Designing a minibinder against a DUF1934 domain-containing protein

The target is a DUF1934 domain-containing protein from Lachnospiraceae.

Target sequence: MKVRIEMNTRQTIDGDTDIIDVVSEGILREVGDGTQIITYFQDGVHNEMRVDMAGKEIIVIRNWKQENAFHYKEKVHHVMNYETPMGYMELGFDTKYVEIDRIHADSVMNILLIYDVTQYGKPVSENEIRIRLTKI

Starting binder sequence: DAKKIFLKLLDFKKDPDEEEIEKAIKIVIKMMEVFIEALDGDSEAYKRIKKRFEELKNEIDYTASKLKELIKLLLRLILAGIQI

In silico complex, binder last:
Amino acid sequence: MKVRIEMNTRQTIDGDTDIIDVVSEGILREVGDGTQIITYFQDGVHNEMRVDMAGKEIIVIRNWKQENAFHYKEKVHHVMNYETPMGYMELGFDTKYVEIDRIHADSVMNILLIYDVTQYGKPVSENEIRIRLTKI
Amino acid sequence: DAKKIFLKLLDFKKDPDEEEIEKAIKIVIKMMEVFIEALDGDSEAYKRIKKRFEELKNEIDYTASKLKELIKLLLRLILAGIQI
């Protein structure tokens, strides 16, 4: 299923909030265990988002780097080493809230993620991301 | 040692030593340049980050306020590259 992907992000760093709106297109498919898979490009980077509806867990694989996937699950602190041009950088994701809804009126999926990011254990940002998928 | 300076600067509630401000600004500017060249983004978020970086880079003064703004901008650049 071809989908339009609207992402609205409220990101706060040291009390300064920025609002980031991104629109992209992708493919939504369901696999045999009911997991939803969304594939899309954003800023030239390929993304695969795996949505576990029952487990309320979201996994994002950027640029096919499965060993460096981002994991979002309520009340879980996930630590990963993010590859940068300056080397690896430790990031932590402290997921506060996950809500995943299917099918409202004109949308096929809505996601709300609320999480904090740490860098080498130090808090650096607070994030609220709303993702809306619509059939195109 | 650039890593130790960077980790120290992630504490937004603690002001850096005046002696370190110019050195830290130069380090963060270099990191920004490396990330911008490597992360070929075309989103509005990337464009805003790049524009603001050039404005800050062109400011002559080496102040704690400039350093804090550069650190926040570097973090937004890094996090924009990993935005879900």
């Amino acid at each position: 299923m071809k989908v339009r992907i609207e992402m609205n992000t409220r990101q706060t760093i040291d009390g300064d909030t920025d609002i980031i709106d991104v629109v992209s297109e992708g493919i939504l498919r369901e696999v045999g265990d009911g997991t939803q898979i969304i594939t899309y490009f954003q800023d030239g980077v390929h993304n695969e988002m795996r949505v576990d509806m029952a487990g309320k867990e979201i996994i994002v694989i950027r640029n096919w780097k499965q060993e460096n996937a981002f994991h979002y699950k309520e009340k879980v602190h996930h630590v990963m080493n993010y590859e940068t041009p300056m080397g690896y950088m430790e990031l932590g994701f402290d997921t506060k809230y996950v809500e995943i809804d299917r099918i409202h009126a004109d949308s096929v999926m809505n996601i709300l993620l609320i999480y904090d990011v740490t860098q080498y254990g130090k808090p650096v940002s607070e994030n609220e991301i709303r993702i809306r998928l619509t059939k195109i | 040692d650039a890593k130790k300076i960077f980790l120290k600067l992630l504490d937004f509630k603690k002001d850096p030593d005046e002696e370190e401000i110019e050195k830290a600004i130069k380090i963060v500017i270099k990191m920004m340049e490396v990330f911008i060249e490597a992360l070929d983004g075309d989103s509005e978020a990337y464009k805003r980050i790049k524009k603001r970086f050039e404005e800050l880079k062109n400011e002559i003064d080496y102040t704690a306020s400039k350093l804090k703004e550069l650190i926040k901008l570097l973090l937004r650049l890094i996090l924009a590259g990993i935005q879900i």

All structures and effects described here are computed, and none rests on a binding measurement.

Round 1 combines A38→L and I84→M. Put simply, the pair is predicted to leave the binder holding the target about as tightly as before. In helix 2, leucine touches target P85 just as alanine does. At the binder's C-terminus, methionine keeps the isoleucine's contacts with target M49, V60, Y72 and I129 and also reaches L113 and I131. The extra reach brings no evident benefit, and the starting design remains the baseline.

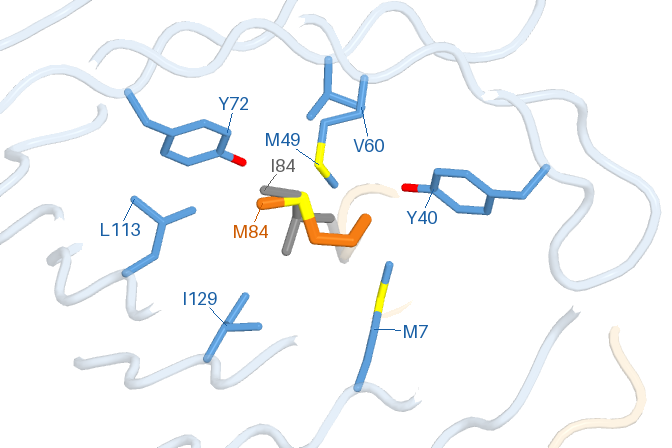
I84→M beside target M49, V60, Y72, L113 and I129, with the old side chain in gray, the new one in orange and target residues in blue. Each close-up shows one of several predicted models, with close polar atoms joined by dashes; the text follows the consensus of the predictions, so the two can differ.

Round 2 tests L10→T in helix 1. The variant is predicted to be about as effective a binder as the baseline. Leucine rests against target Q119 and K122, whereas the smaller threonine residue makes a backbone hydrogen bond with K122. Binder F6 also gains contact with target M89. These changes may offset one another, and the mutation is not kept.

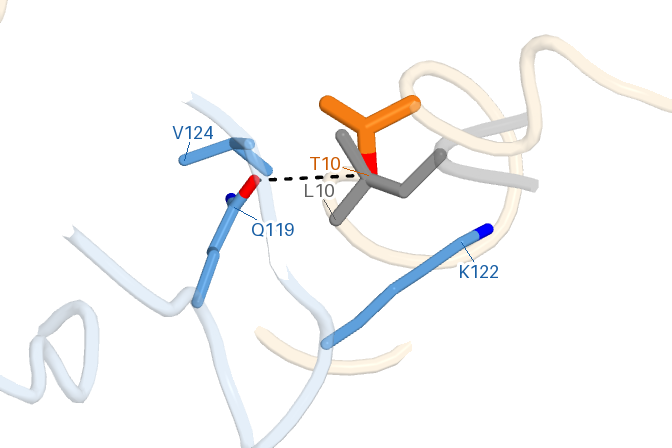
L10→T with target Q119, K122 and V124.

In round 3, the binder bearing D42→N performs like the baseline in the prediction. This loop residue makes a backbone hydrogen bond with target D43 in either form, and asparagine removes a pairing of nearby negative charges. That repulsion may cost little, or its relief may be offset by lost contacts, such as binder V34 with target M86. D42 stays.

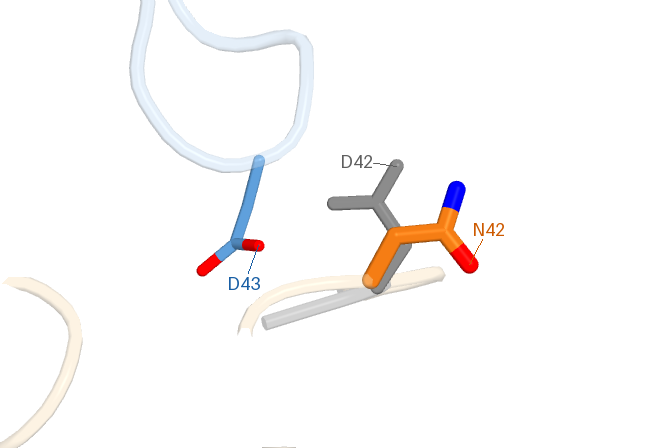
D42→N next to target D43.

Round 4 pairs K3→L with R76→Y, and this form is predicted to perform worse than the baseline. Position 3, in helix 1, leaves target Y120 for Y88 and M89. In helix 4, arginine hydrogen-bonds to the side chain of target Q11 and the backbone of Q11 and D16. Tyrosine gives up those bonds for one to target D18, and the salt bridge from binder R48 to D18 disappears. Disruption of this polar network is a plausible cause, but the mutations are not tested separately. Both are dropped.

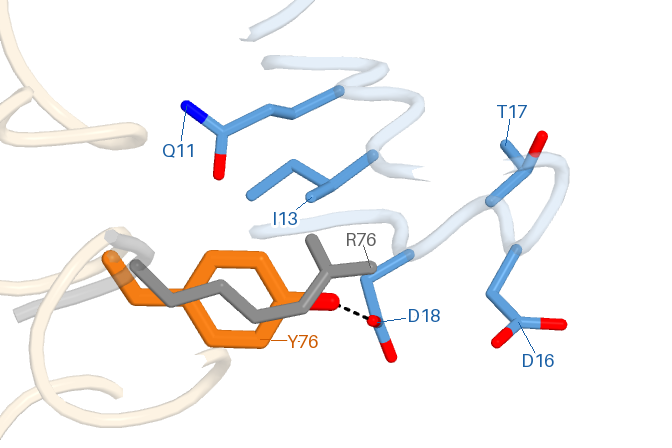
R76→Y with target Q11, I13, D16 and D18.

Round 5 introduces V34→I in helix 2, and its modelled binding resembles that of the baseline. Valine touches both P85 and M86 in a target loop, while the slightly larger isoleucine touches only P85. Small gains and losses elsewhere appear to balance, and valine is retained.

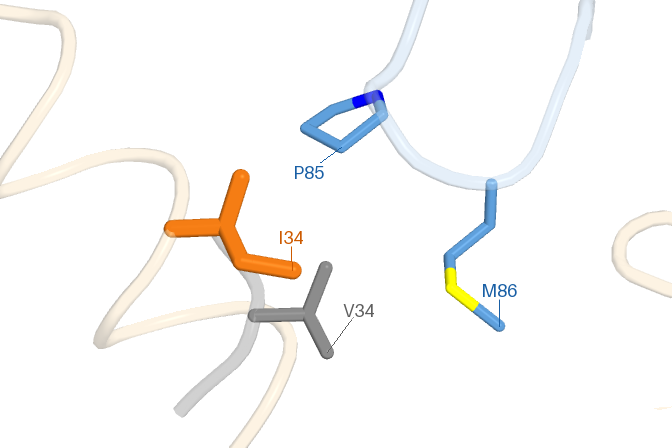
V34→I beside target P85 and M86.

Round 6 makes L75→F and R76→Q, both in helix 4. The predicted result is essentially a draw. Phenylalanine keeps the leucine's contact with target V124 but loses I13. Glutamine replaces the arginine's hydrogen bonds with one to target D18, and binder K13 gains a salt bridge to target D14. The arginine's network thus appears not to be indispensable, which cautions against blaming its loss alone for round 4. The baseline is unchanged.

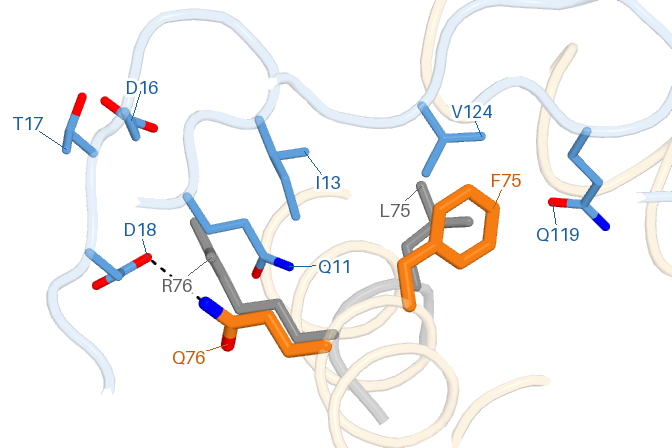
R76→Q and L75→F with target Q11, I13, D16, D18 and V124.

Round 7 tests L79→E in helix 4. This mutation is predicted to make the binder grip the target far more tightly. Leucine lies against Q11 and V117 on the target's strands but cannot form side-chain hydrogen bonds. Glutamate preserves the V117 contact while hydrogen-bonding to target Q11 and S125. The likely lesson is that this site is partly polar and favors a side chain with both a short hydrocarbon stem and an acceptor at its tip. The E79 design becomes the baseline.

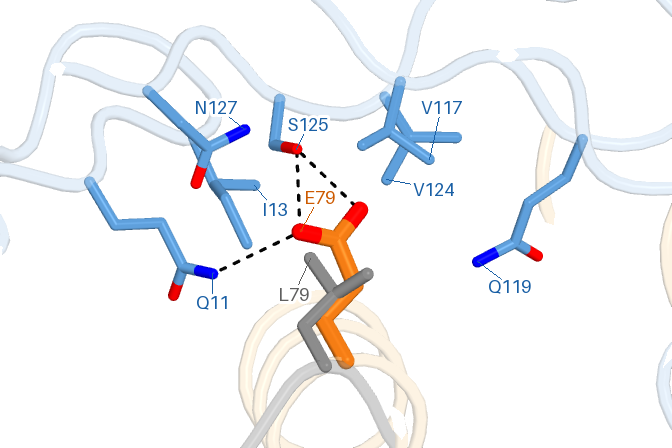
L79→E among target Q11, V117, Q119 and S125.

Round 8 combines A2→L and F35→Y, giving a variant expected to bind as well as the baseline and no better. Alanine in helix 1 only grazes the target, while leucine reaches target M86 and G87. Tyrosine in helix 2 covers the same target residues as phenylalanine, T84, P85 and M86, and its hydroxyl finds no evident partner. Neither mutation is carried forward.

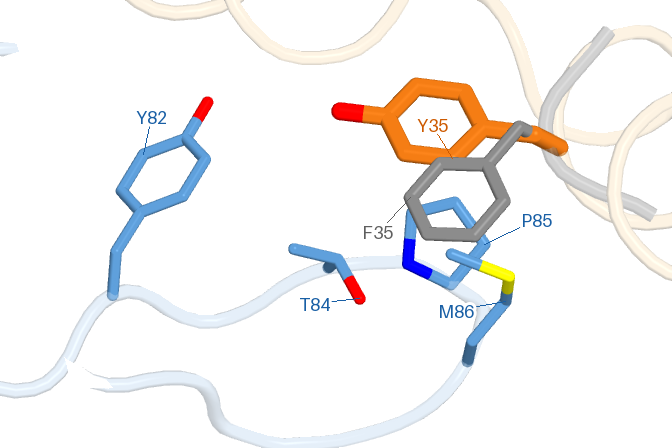
F35→Y against target T84, P85 and M86.

In round 9, the binder bearing A45→I and E79→I underperforms the baseline in the prediction. Position 45, in helix 3, touches target I20 with either side chain. Isoleucine at position 79 still meets target Q11, but loses the hydrogen bonds to Q11 and S125 along with the V117 contact. Although A45→I may contribute, the result agrees with round 7 in suggesting that a purely hydrophobic residue suits position 79 less well. Both mutations are discarded.

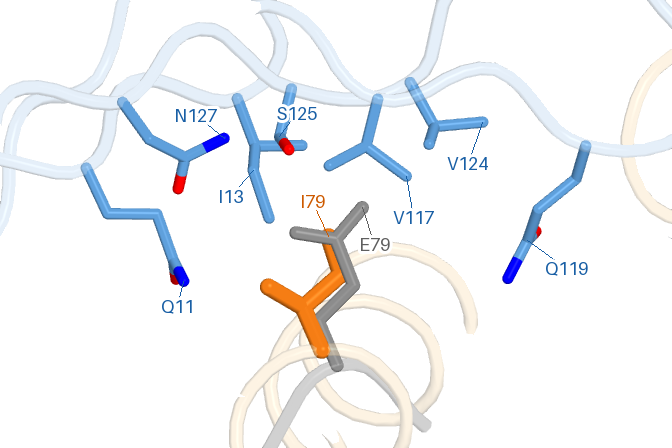
E79→I among target Q11, V117, Q119 and S125.

Round 10 pairs A2→F with I84→P, and this form is predicted to perform better than the baseline. Phenylalanine settles against target M86 and M89, flexible sulfur-containing side chains that suit an aromatic ring. Proline keeps contact with target I129 but gives up M7, V60, Y72 and a backbone hydrogen bond with Q42. Binder E79 also gains a hydrogen bond to target Q119. The gain could come from the ring, from a stiffer C-terminus or from both. The two mutations enter the baseline together.

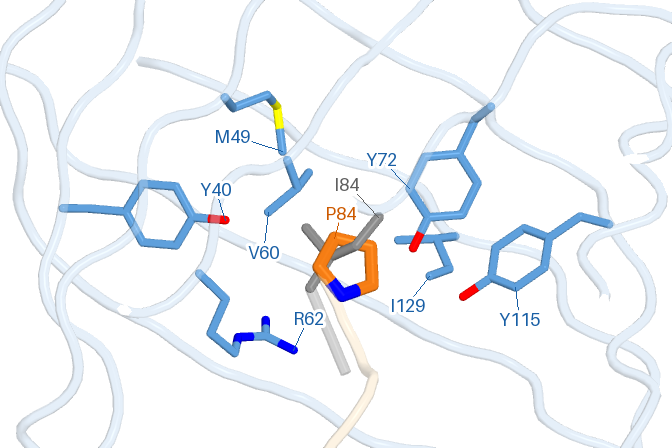
I84→P with target V60, Y72 and I129.

Round 11 makes V34→E and P84→N, and the variant's computed binding trails that of the baseline. Glutamate still touches target M86, but places a charge against a nonpolar side chain. Asparagine leaves target I129 and only brushes Y40, Q42, N47 and R62. Both mutations put polar groups where hydrophobic ones made contact, so either could explain the decline. V34 and P84 stay.

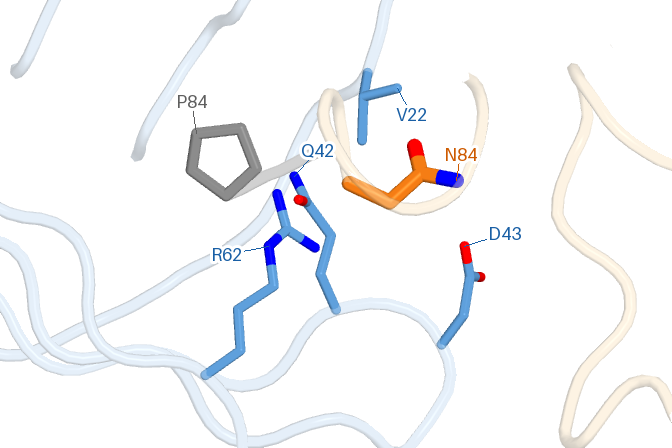
P84→N near target Q42, D43 and R62, with the old binder laid onto the new pose.

Round 12 combines R48→D and L75→F. The prediction is a large step backward. Arginine in helix 3 forms a salt bridge with target D18 and a hydrogen bond to the backbone of I19, whereas aspartate holds no lasting contact. Phenylalanine trades target I13 for Q119 while keeping V124, and the binder shifts on the target. Since L75→F is tolerated in round 6, the charge reversal near acidic D18 is the likelier cause. Neither mutation is kept.

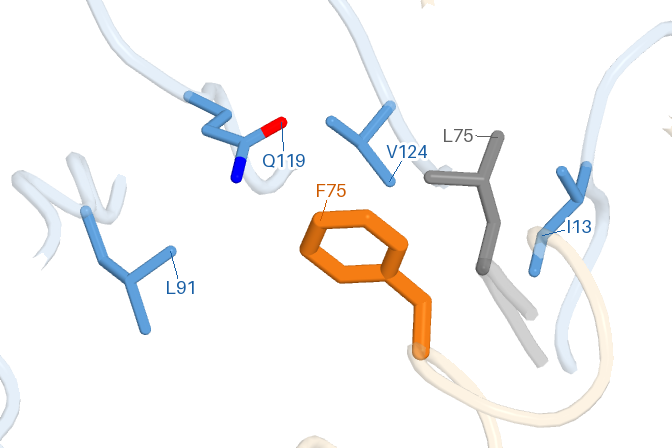
L75→F with target I13, L91, Q119 and V124.

Round 13 changes helix 1 with F6→M and K13→L, which together are predicted to make the binder hold the target more tightly. Methionine keeps the phenylalanine's contacts with target M89 and Y120 but loses Q119. Leucine still touches target D14, without the lysine's salt bridge. Elsewhere, binder L10 gains contact with target V124, while binder E79 loses its hydrogen bond to Q119. These contacts do not clearly explain the improvement or assign it to either mutation. Both join the baseline.

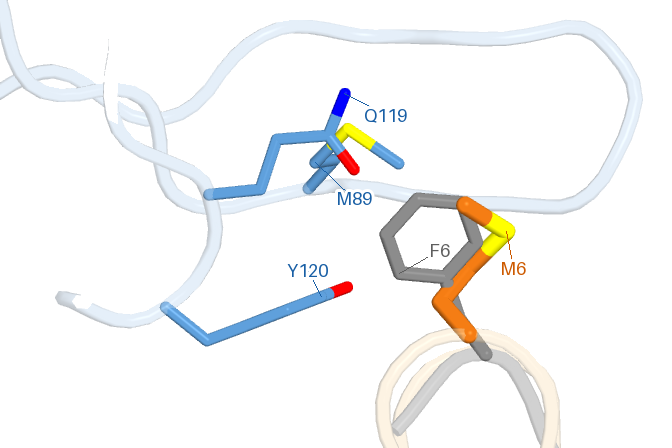
F6→M with target M89, Q119 and Y120.

Round 14 tests E19→K and V34→I in helix 2, and the variant is predicted to match the baseline. Position 19 makes no sustained contact with the target, whichever charge it carries. Isoleucine meets target M86 as valine does, suggesting again that these similar side chains are interchangeable here. The baseline stands.

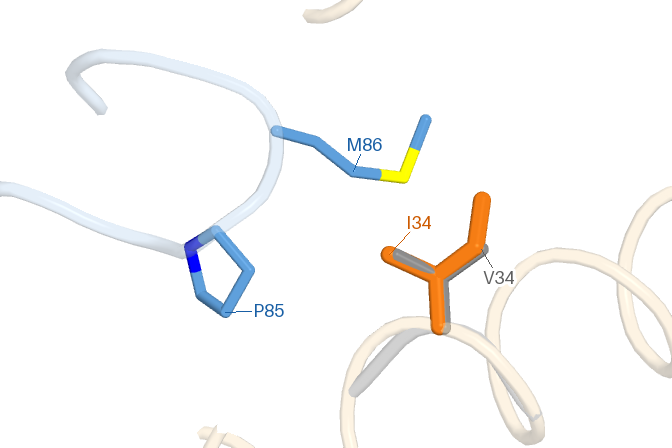
V34→I near target P85 and M86.

In round 15, the binder bearing D40→N and L75→F is modelled to perform much like the baseline. The loop aspartate only skims target D43, and asparagine makes no lasting contact. Phenylalanine retains target I13 and V124 and adds Q119, while binder M6 loses target M89. The larger ring appears to fit without advantage, and neither mutation is adopted.

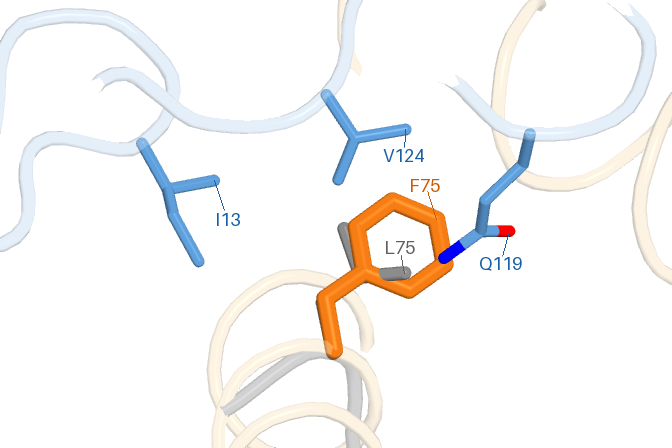
L75→F with target I13, Q119 and V124.

Round 16 pairs I21→V with L75→F, and the predicted performance is on a par with the baseline. Position 21, in helix 2, makes no lasting contact with the target in either form. Phenylalanine again touches target I13, Q119 and V124, and binder M6 again loses target M89. This repeated tolerance strengthens the inference that R48→D drives the loss in round 12. Neither mutation is kept.

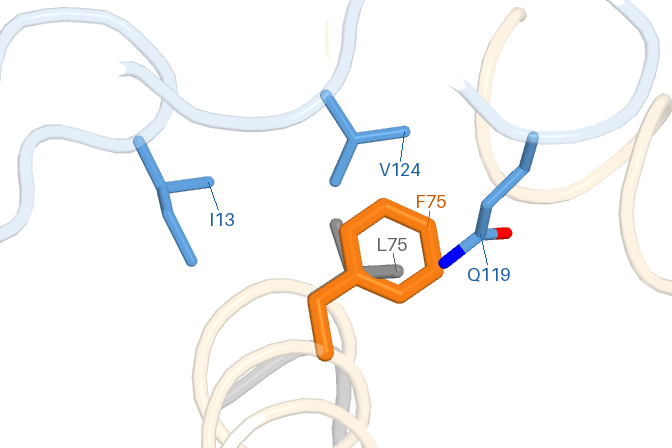
L75→F beside target I13, Q119 and V124.

The best design overall is the one from round 13. It carries A2→F, F6→M, K13→L, L79→E and I84→P, and is predicted to bind far better than the starting design, with a confidently modelled interface.

Final binder sequence: DFKKIMLKLLDFLKDPDEEEIEKAIKIVIKMMEVFIEALDGDSEAYKRIKKRFEELKNEIDYTASKLKELIKLLLRLIEAGIQP

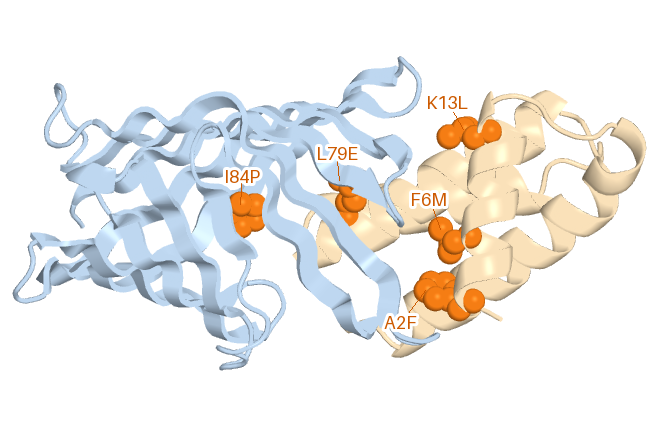
The whole final complex, with the target in pale blue, the binder in pale orange and side chains that differ from the start as orange spheres.

Against this target, the predictions most clearly favor glutamate at binder position 79, where it hydrogen-bonds to target Q11 and S125 while resting on V117. They also favor keeping R48 opposite target D18. Binder K72 and R76 supply further polar contacts around target D16 and Q11, although glutamine at 76 is tolerated alongside L75→F.

Around these polar contacts, the favored design is largely hydrophobic. Binder F2, M6, V34, F35 and I78 cover the target's stretch from T84 to M89, L75 meets target I13 and V124, and the unvaried I82 sits among target F70, Y82, L91 and F93. Binder P84 meets target Y72 and I129. F2 with P84, and M6 with L13, are supported only as pairs. Position 34 accepts valine or isoleucine, and position 75 leucine or phenylalanine, so added bulk there offers no predicted gain.

The predictions argue against a purely hydrophobic residue at 79 and an acidic one at 48. They also disfavor polar residues at 34 and 84 together, and leucine at 3 combined with tyrosine at 76.